The target was an amidase from Actinomycetes.

Target sequence: MTELFCNGGAMRGGSLHHNVSAHPFVGTVRTTPSYRFFSVRDEFPALVLDHKAGAAIEGELYDIPLDDIRTAFLPDEPPELELTVVALDDGRSVLGVGLRPGVLEAQPEELIDITYTGSWRRYRGLPTP

Starting minibinder sequence: QKRKKTLAEQEAILSNGKEVLDSVIEVHYELFVEAVEAQGGKNAEFFLRRFQQSVKDHTANAKLIAEIHLNQ

Modelled complex:
Amino acid sequence: MTELFCNGGAMRGGSLHHNVSAHPFVGTVRTTPSYRFFSVRDEFPALVLDHKAGAAIEGELYDIPLDDIRTAFLPDEPPELELTVVALDDGRSVLGVGLRPGVLEAQPEELIDITYTGSWRRYRGLPTP
Amino acid sequence: QKRKKTLAEQEAILSNGKEVLDSVIEVHYELFVEAVEAQGGKNAEFFLRRFQQSVKDHTANAKLIAEIHLNQ
Repeated sequence: MTELFCNGGAMRGGSLHHNVSAHPFVGTVRTTPSYRFFSVRDEFPALVLDHKAGAAIEGELYDIPLDDIRTAFLPDEPPELELTVVALDDGRSVLGVGLRPGVLEAQPEELIDITYTGSWRRYRGLPTP
Repeated sequence: QKRKKTLAEQEAILSNGKEVLDSVIEVHYELFVEAVEAQGGKNAEFFLRRFQQSVKDHTANAKLIAEIHLNQ
């Protein structure tokens, strides 16, 4: 069992929540203030580590077996995202997904900087759980 | 209020990040093995490179920890 930070469609109210809903919900958390946050085609969000221009980004933690992350969660993730380390504002690091290196430079027209929102739930108007 | 982290706190953060990178390494390795078994050469090459990168990131964390110890 490990903790997975979800900041997009897998959160409660999102279209991919079924990939994590069978596992314990740990809580709502925030990253360190070191992440830029993008909307990709207004379909899903993406984290980019940036210590200068970043903010704290809201997400949800789930306690999930690593095999389920690999077999259930990751296959439905968009190809622009990859499993990575996410630093939380409580000093811990956990698993999460972030934008693959090079995507921001290669596909800039598909990304909207939504760092100011701090939350995919707020940006998309996902139902409050 | 702004507070600088101690060296012990910095080391703990790096060590925790390194532990999470162990999980990233495992996932990318398993995806690489599965791609090889499925004879998907492009997928296998992709996950091999992600595995290699996650090992490099893990090593970078270990190097930063060592630098903290050397600067004590």

Every structure described here, and every gain, loss or lack of change, was computed rather than measured.

Trial 1 made the replacements V20G and S23R in the binder's first helix and was disfavored by the calculation. V20 had rested against target V85, S93, V94 and L95, and S23 against target L66 and L95. The variant took a different pose, in which both new residues only grazed the target. Glycine probably left a largely nonpolar patch uncovered, although the long, charged arginine may have contributed.

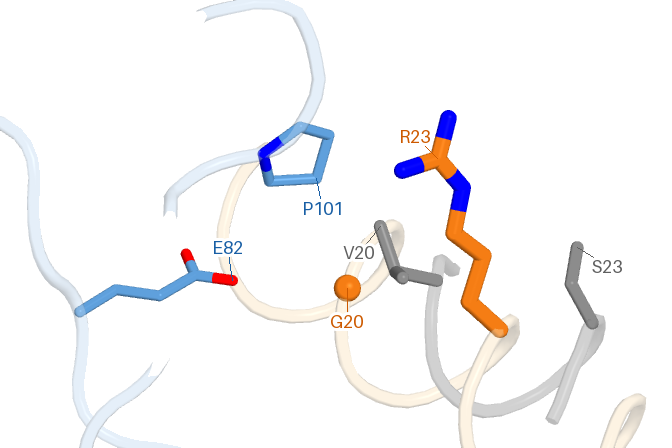
V20G and S23R near target E82 and P101, with the old binder overlaid on the new pose, old side chains gray, new ones orange and target residues blue. The close-ups each come from a single predicted structure, whose polar contacts are dashed; the text follows the consensus of the predictions, so the two can differ.

Trial 2 combined Y29F in the first helix with R50L in the second and was predicted to be severely damaging. Y29 had made no stable contact, whereas R50 had formed a salt bridge with target E82. Leucine cannot supply that charge, but the variant could not be placed reliably on the target, and the cause remained uncertain.

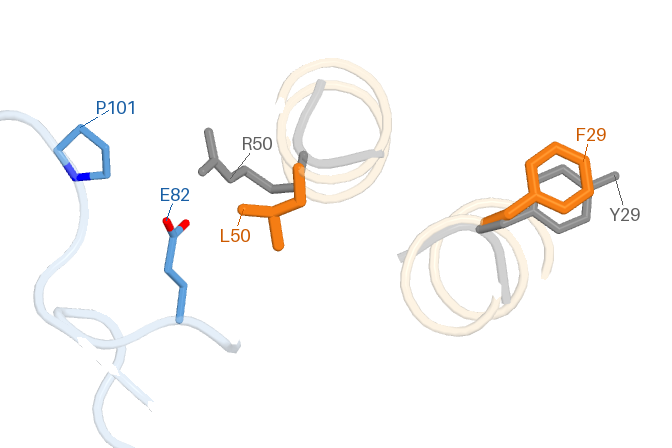
Y29F and R50L, overlaid on the earlier pose, with target E82 and P101.

Trial 3, N16F with R50K, was strongly disfavored by the calculation. N16, in the first helix, had touched target R92 and S93 and hydrogen-bonded to the S93 backbone. No dependable pose emerged for the variant. A phenyl ring cannot make that hydrogen bond, while lysine keeps a positive charge, so N16F was the likelier culprit, though it was not tested alone.

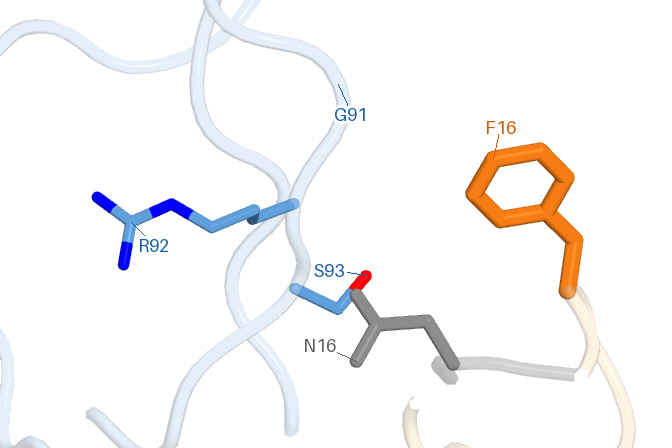
N16F, overlaid on the earlier pose, with target G91, R92 and S93.

Trial 4 introduced G17Y in the first helix, which was predicted to be advantageous. Glycine had scarcely reached target V85 and S93, whereas tyrosine packed against both. The ring probably covered more of this target strand, and replacing a flexible glycine may also have steadied the helix. This variant succeeded the starting design as the running best.

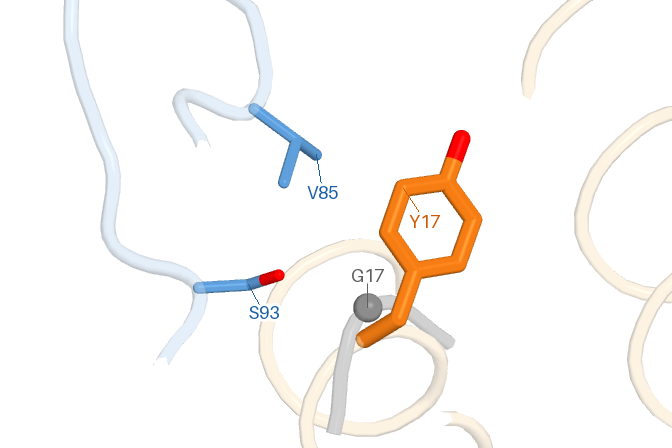
G17Y beside target V85 and S93.

In trial 5, the calculation disfavored V20Q with R50K. Glutamine still met target V85, S93 and V94 but no longer reached L95. Lysine preserved the salt bridge to target E82 while giving up a contact with P101, and binder N16 and Y17 stopped packing against target S93. A polar amide plausibly suited the nonpolar patch less well than valine.

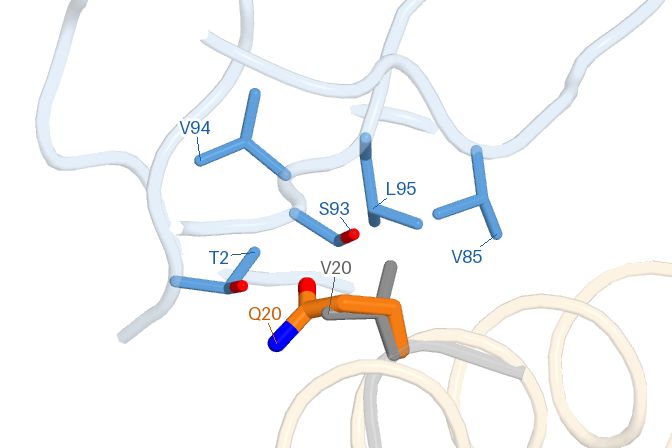
V20Q among target T2, V85, S93, V94 and L95.

Trial 6 paired V24N with E30W, both in the first helix, and was predicted to be highly damaging. In the running best, V24 lay against target T84, and E30 formed a salt bridge with target R70. The variant had no trustworthy pose. Putting a polar group at a packing position and losing a charge pair were both possible causes.

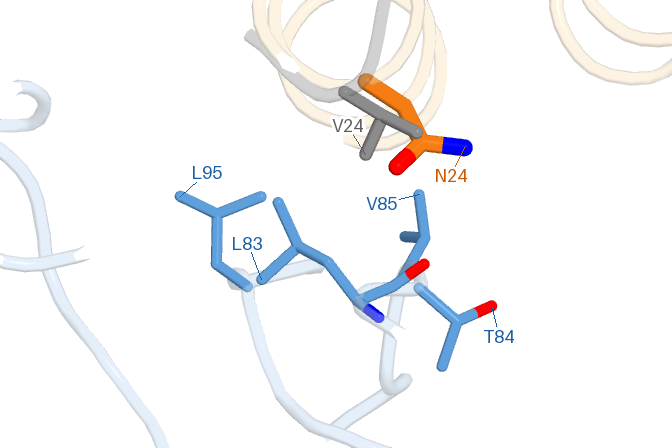
V24N, overlaid on the earlier pose, with target L83, T84, V85 and L95.

The replacements of trial 7, V20F and F46L, were heavily disfavored by the calculation. V20 had occupied the patch around target V85 and L95, and F46, in the second helix, had leaned on target R100. The variant's placement was unresolved. Phenylalanine may have been too bulky for the valine's site, although an effect of F46L could not be excluded.

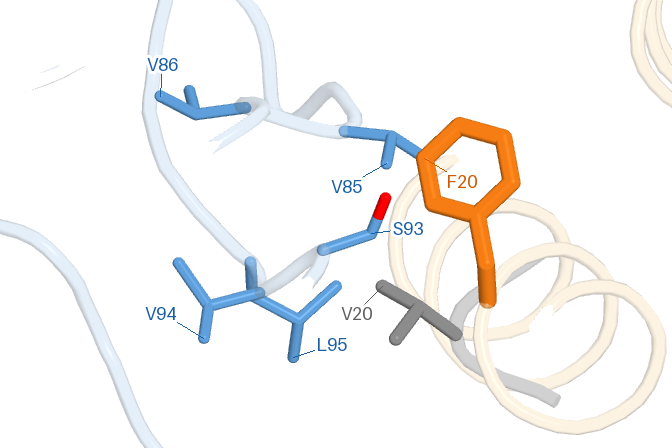
V20F, overlaid on the earlier pose, with target V85, V86, S93, V94 and L95.

Trial 8 tested L31Q alone, and it was predicted to be severely damaging. This first-helix leucine had packed against target R70, and with glutamine no credible pose remained. Arginine has a nonpolar stretch beneath its charged tip, which can support a hydrophobic neighbor. With only one residue changed, the result suggested that binder position 31 needed nonpolar character.

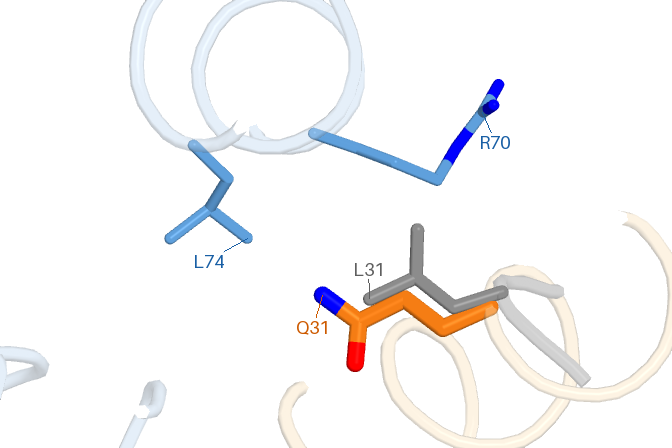
L31Q, overlaid on the earlier pose, with target R70 and L74.

In trial 9, S23Y was predicted to be tolerated, with essentially no change. Tyrosine retained serine's contacts with target L66 and L95 and also reached T2. There was apparently room for a ring, but the added contact brought no clear benefit, and the running best kept its serine.

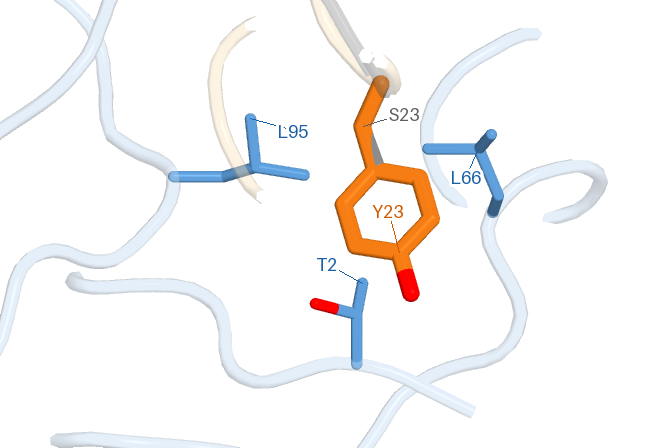
S23Y with target T2, L66 and L95.

Trial 10 brought together N16T and F46H, a pair predicted to be roughly neutral. Neither new residue held a lasting contact, so their links to target S93 and R100 disappeared. The binder shifted, losing the R50 salt bridge to target E82, while its V24 reached target L95 and its H28 engaged target E82 and the L83 backbone. Gains and losses may have cancelled, and neither replacement was kept.

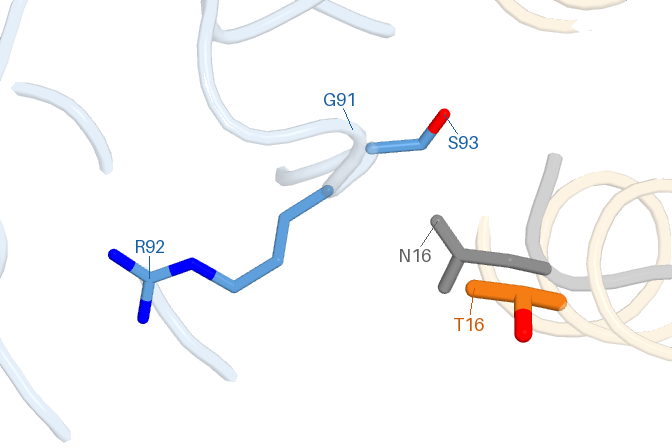
N16T near target G91, R92 and S93.

Trial 11, E30D with R50L, was disfavored by the calculation. The shorter aspartate still touched target R70 and stayed near the like-charged D67, but no longer formed a salt bridge. Leucine merely brushed target E82 and R100, in place of arginine's bridge to E82. The lost charge pairing offered a plausible explanation, without showing which replacement mattered more.

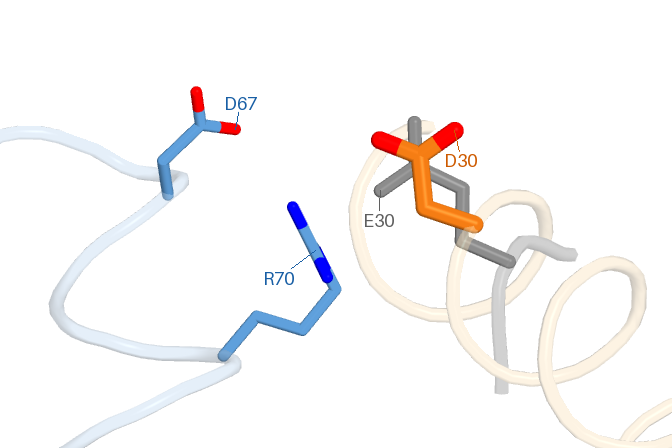
E30D with target D67 and R70.

For trial 12, N16F with L31R was predicted to be very damaging. The binder adopted another pose: F16 lay against target L66, I69, R70 and L83 instead of S93, and R31 only skimmed target P79. The ring may have preferred this other hydrophobic surface, and arginine in leucine's old place would have faced the positive charge of target R70.

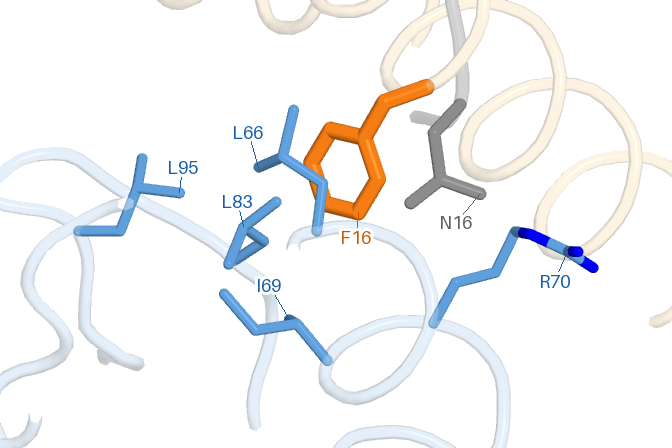
N16F with target L66, I69, R70, L83 and L95, the old binder overlaid on the new pose.

Trial 13 combined E30R with L31F and was favored by the calculation. Phenylalanine kept the contact with target R70 and extended to L74, consistent with a nonpolar preference at this position. R30 still packed against target R70, having shed both glutamate's salt bridge and its unfavorable proximity to target D67. As the pose shifted, binder H28 engaged target E82 and the L83 backbone, binder H58 hydrogen-bonded to E82, and binder Y17 drew away from target V85 and S93. Neither replacement could be credited alone, and both joined G17Y in the running best.

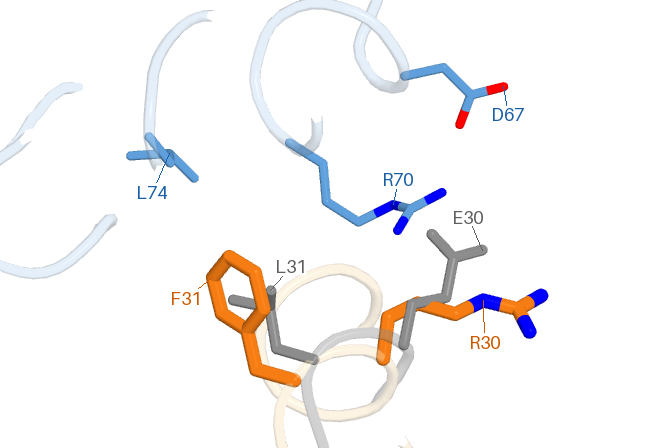
E30R and L31F with target D67, R70 and L74.

In trial 14, the calculation strongly disfavored N16A with L64R. Alanine lost the hydrogen bond to the target S93 backbone. In the second helix, position 64 exchanged packing against target L49 for a place near the like-charged target R70. The binder moved, and its A62, I68 and H69 lost contacts too. The missing hydrogen bond, charge repulsion or both may have been responsible.

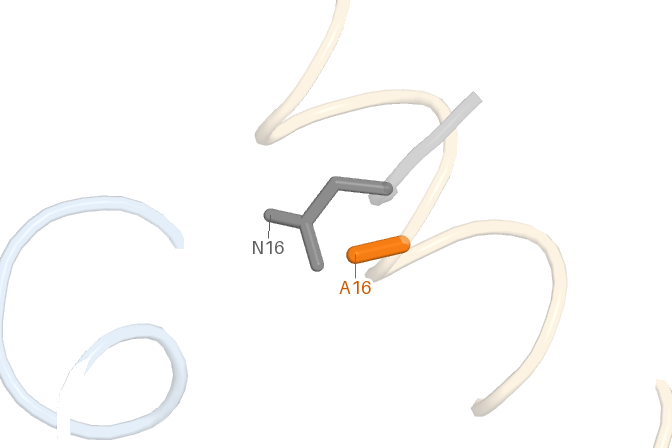
N16A, with the old binder overlaid on the new pose and no target residue near enough to draw.

Trial 15 made S23D and A62R, which were predicted to be damaging. Aspartate held on to target L66 but not L95, and arginine lost alanine's contact with target V85. Nearby, binder N61 lost its hydrogen bonds to target T84 and V85, and binder I65 left target V86. Although binder Y17 regained target V85, the charged replacements seemed a poor match for this mostly nonpolar surface.

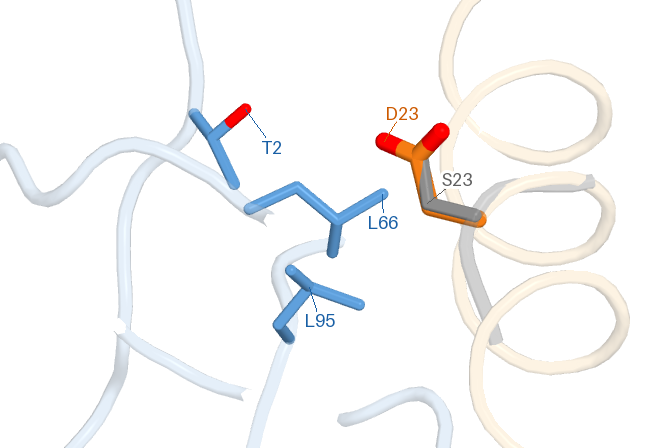
S23D with target T2, L66 and L95.

The single replacement of trial 16, K63E in the second helix, was sharply disfavored by the calculation. Neither residue made a consistent target contact, so local contacts did not explain the result. The pose nevertheless shifted, restoring some earlier interactions, including the bridge from binder R50 to target E82, while removing those that binder H28 and H58 had gained in trial 13.

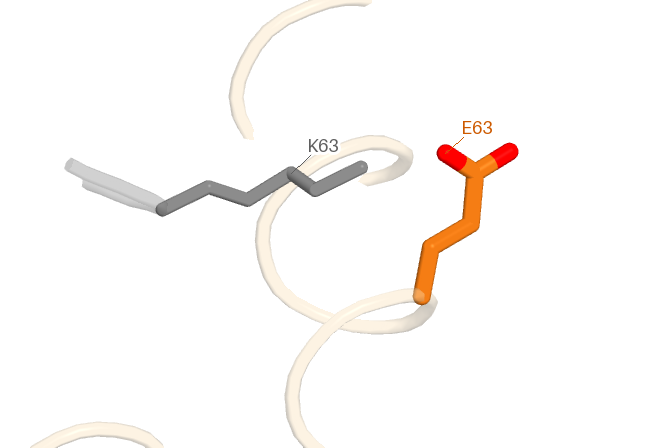
K63E, with the old binder overlaid on the new pose and no target residue within drawing range.

Trial 17 paired Y17G with L64E and was predicted to be advantageous. Tyrosine by then only grazed target S93, as did the restored glycine, so the ring's earlier value had perhaps lapsed with the change of pose. Glutamate packed against target L49 as leucine had, and binder A62 lost its contact with target V85. These contacts did not account for the gain. Both replacements entered the running best.

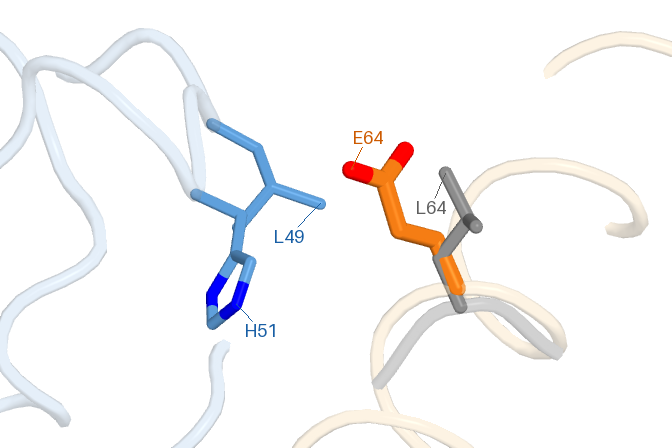
L64E beside target L49 and H51.

In trial 18, E26F with D57S was predicted to be tolerated, making little difference. Phenylalanine in the first helix packed against target L66, which glutamate had hardly touched, and binder L21 gained target V85. In the second helix, serine largely gave up aspartate's contact with target P101. The changes may have offset one another, and the running best stood.

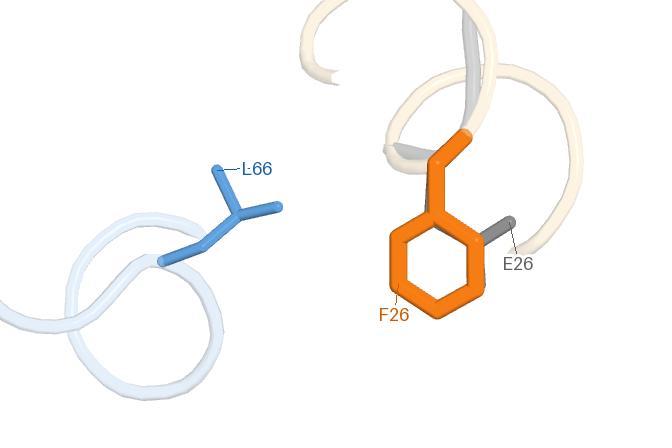
E26F beside target L66.

The best design overall came from trial 17 and was strongly favored over the start by the calculation. It carried E30R, L31F and L64E, with position 17 back at glycine.

Final sequence: QKRKKTLAEQEAILSNGKEVLDSVIEVHYRFFVEAVEAQGGKNAEFFLRRFQQSVKDHTANAKEIAEIHLNQ

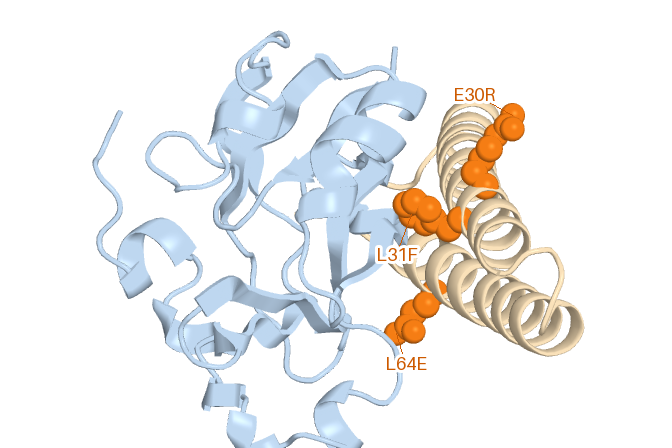
The final complex, with the target pale blue, the binder pale orange and side chains that differ from the start as orange spheres.

Taken together, the predictions favored a binder whose first helix laid compact nonpolar residues, V20, V24 and V27, across target L83, V85, L95 and L66. They favored a hydrophobic side chain at binder position 31, where phenylalanine reached target R70 and L74 in the company of R30. Polar binder residues surrounded this core: N16 and H28 hydrogen-bonded to the target backbone at S93 and L83, and E34 paired with target R70. From the second helix, H58 and N61 hydrogen-bonded along target E82, T84 and V85, I65 covered target V85 to A87, and H69 engaged target R92 and S93.

Binder positions 23 and 26 accepted aromatic rings without clear gain, and the value of tyrosine at 17 appeared to depend on the pose. The clearest things to avoid were glutamine at 31 and glutamate at 63, each tested alone. With less certainty, because they came in pairs, the predictions also argued against glycine, glutamine or phenylalanine at 20, phenylalanine or alanine at 16, asparagine at 24, charged residues at 23, and arginine at 31, 62 or 64.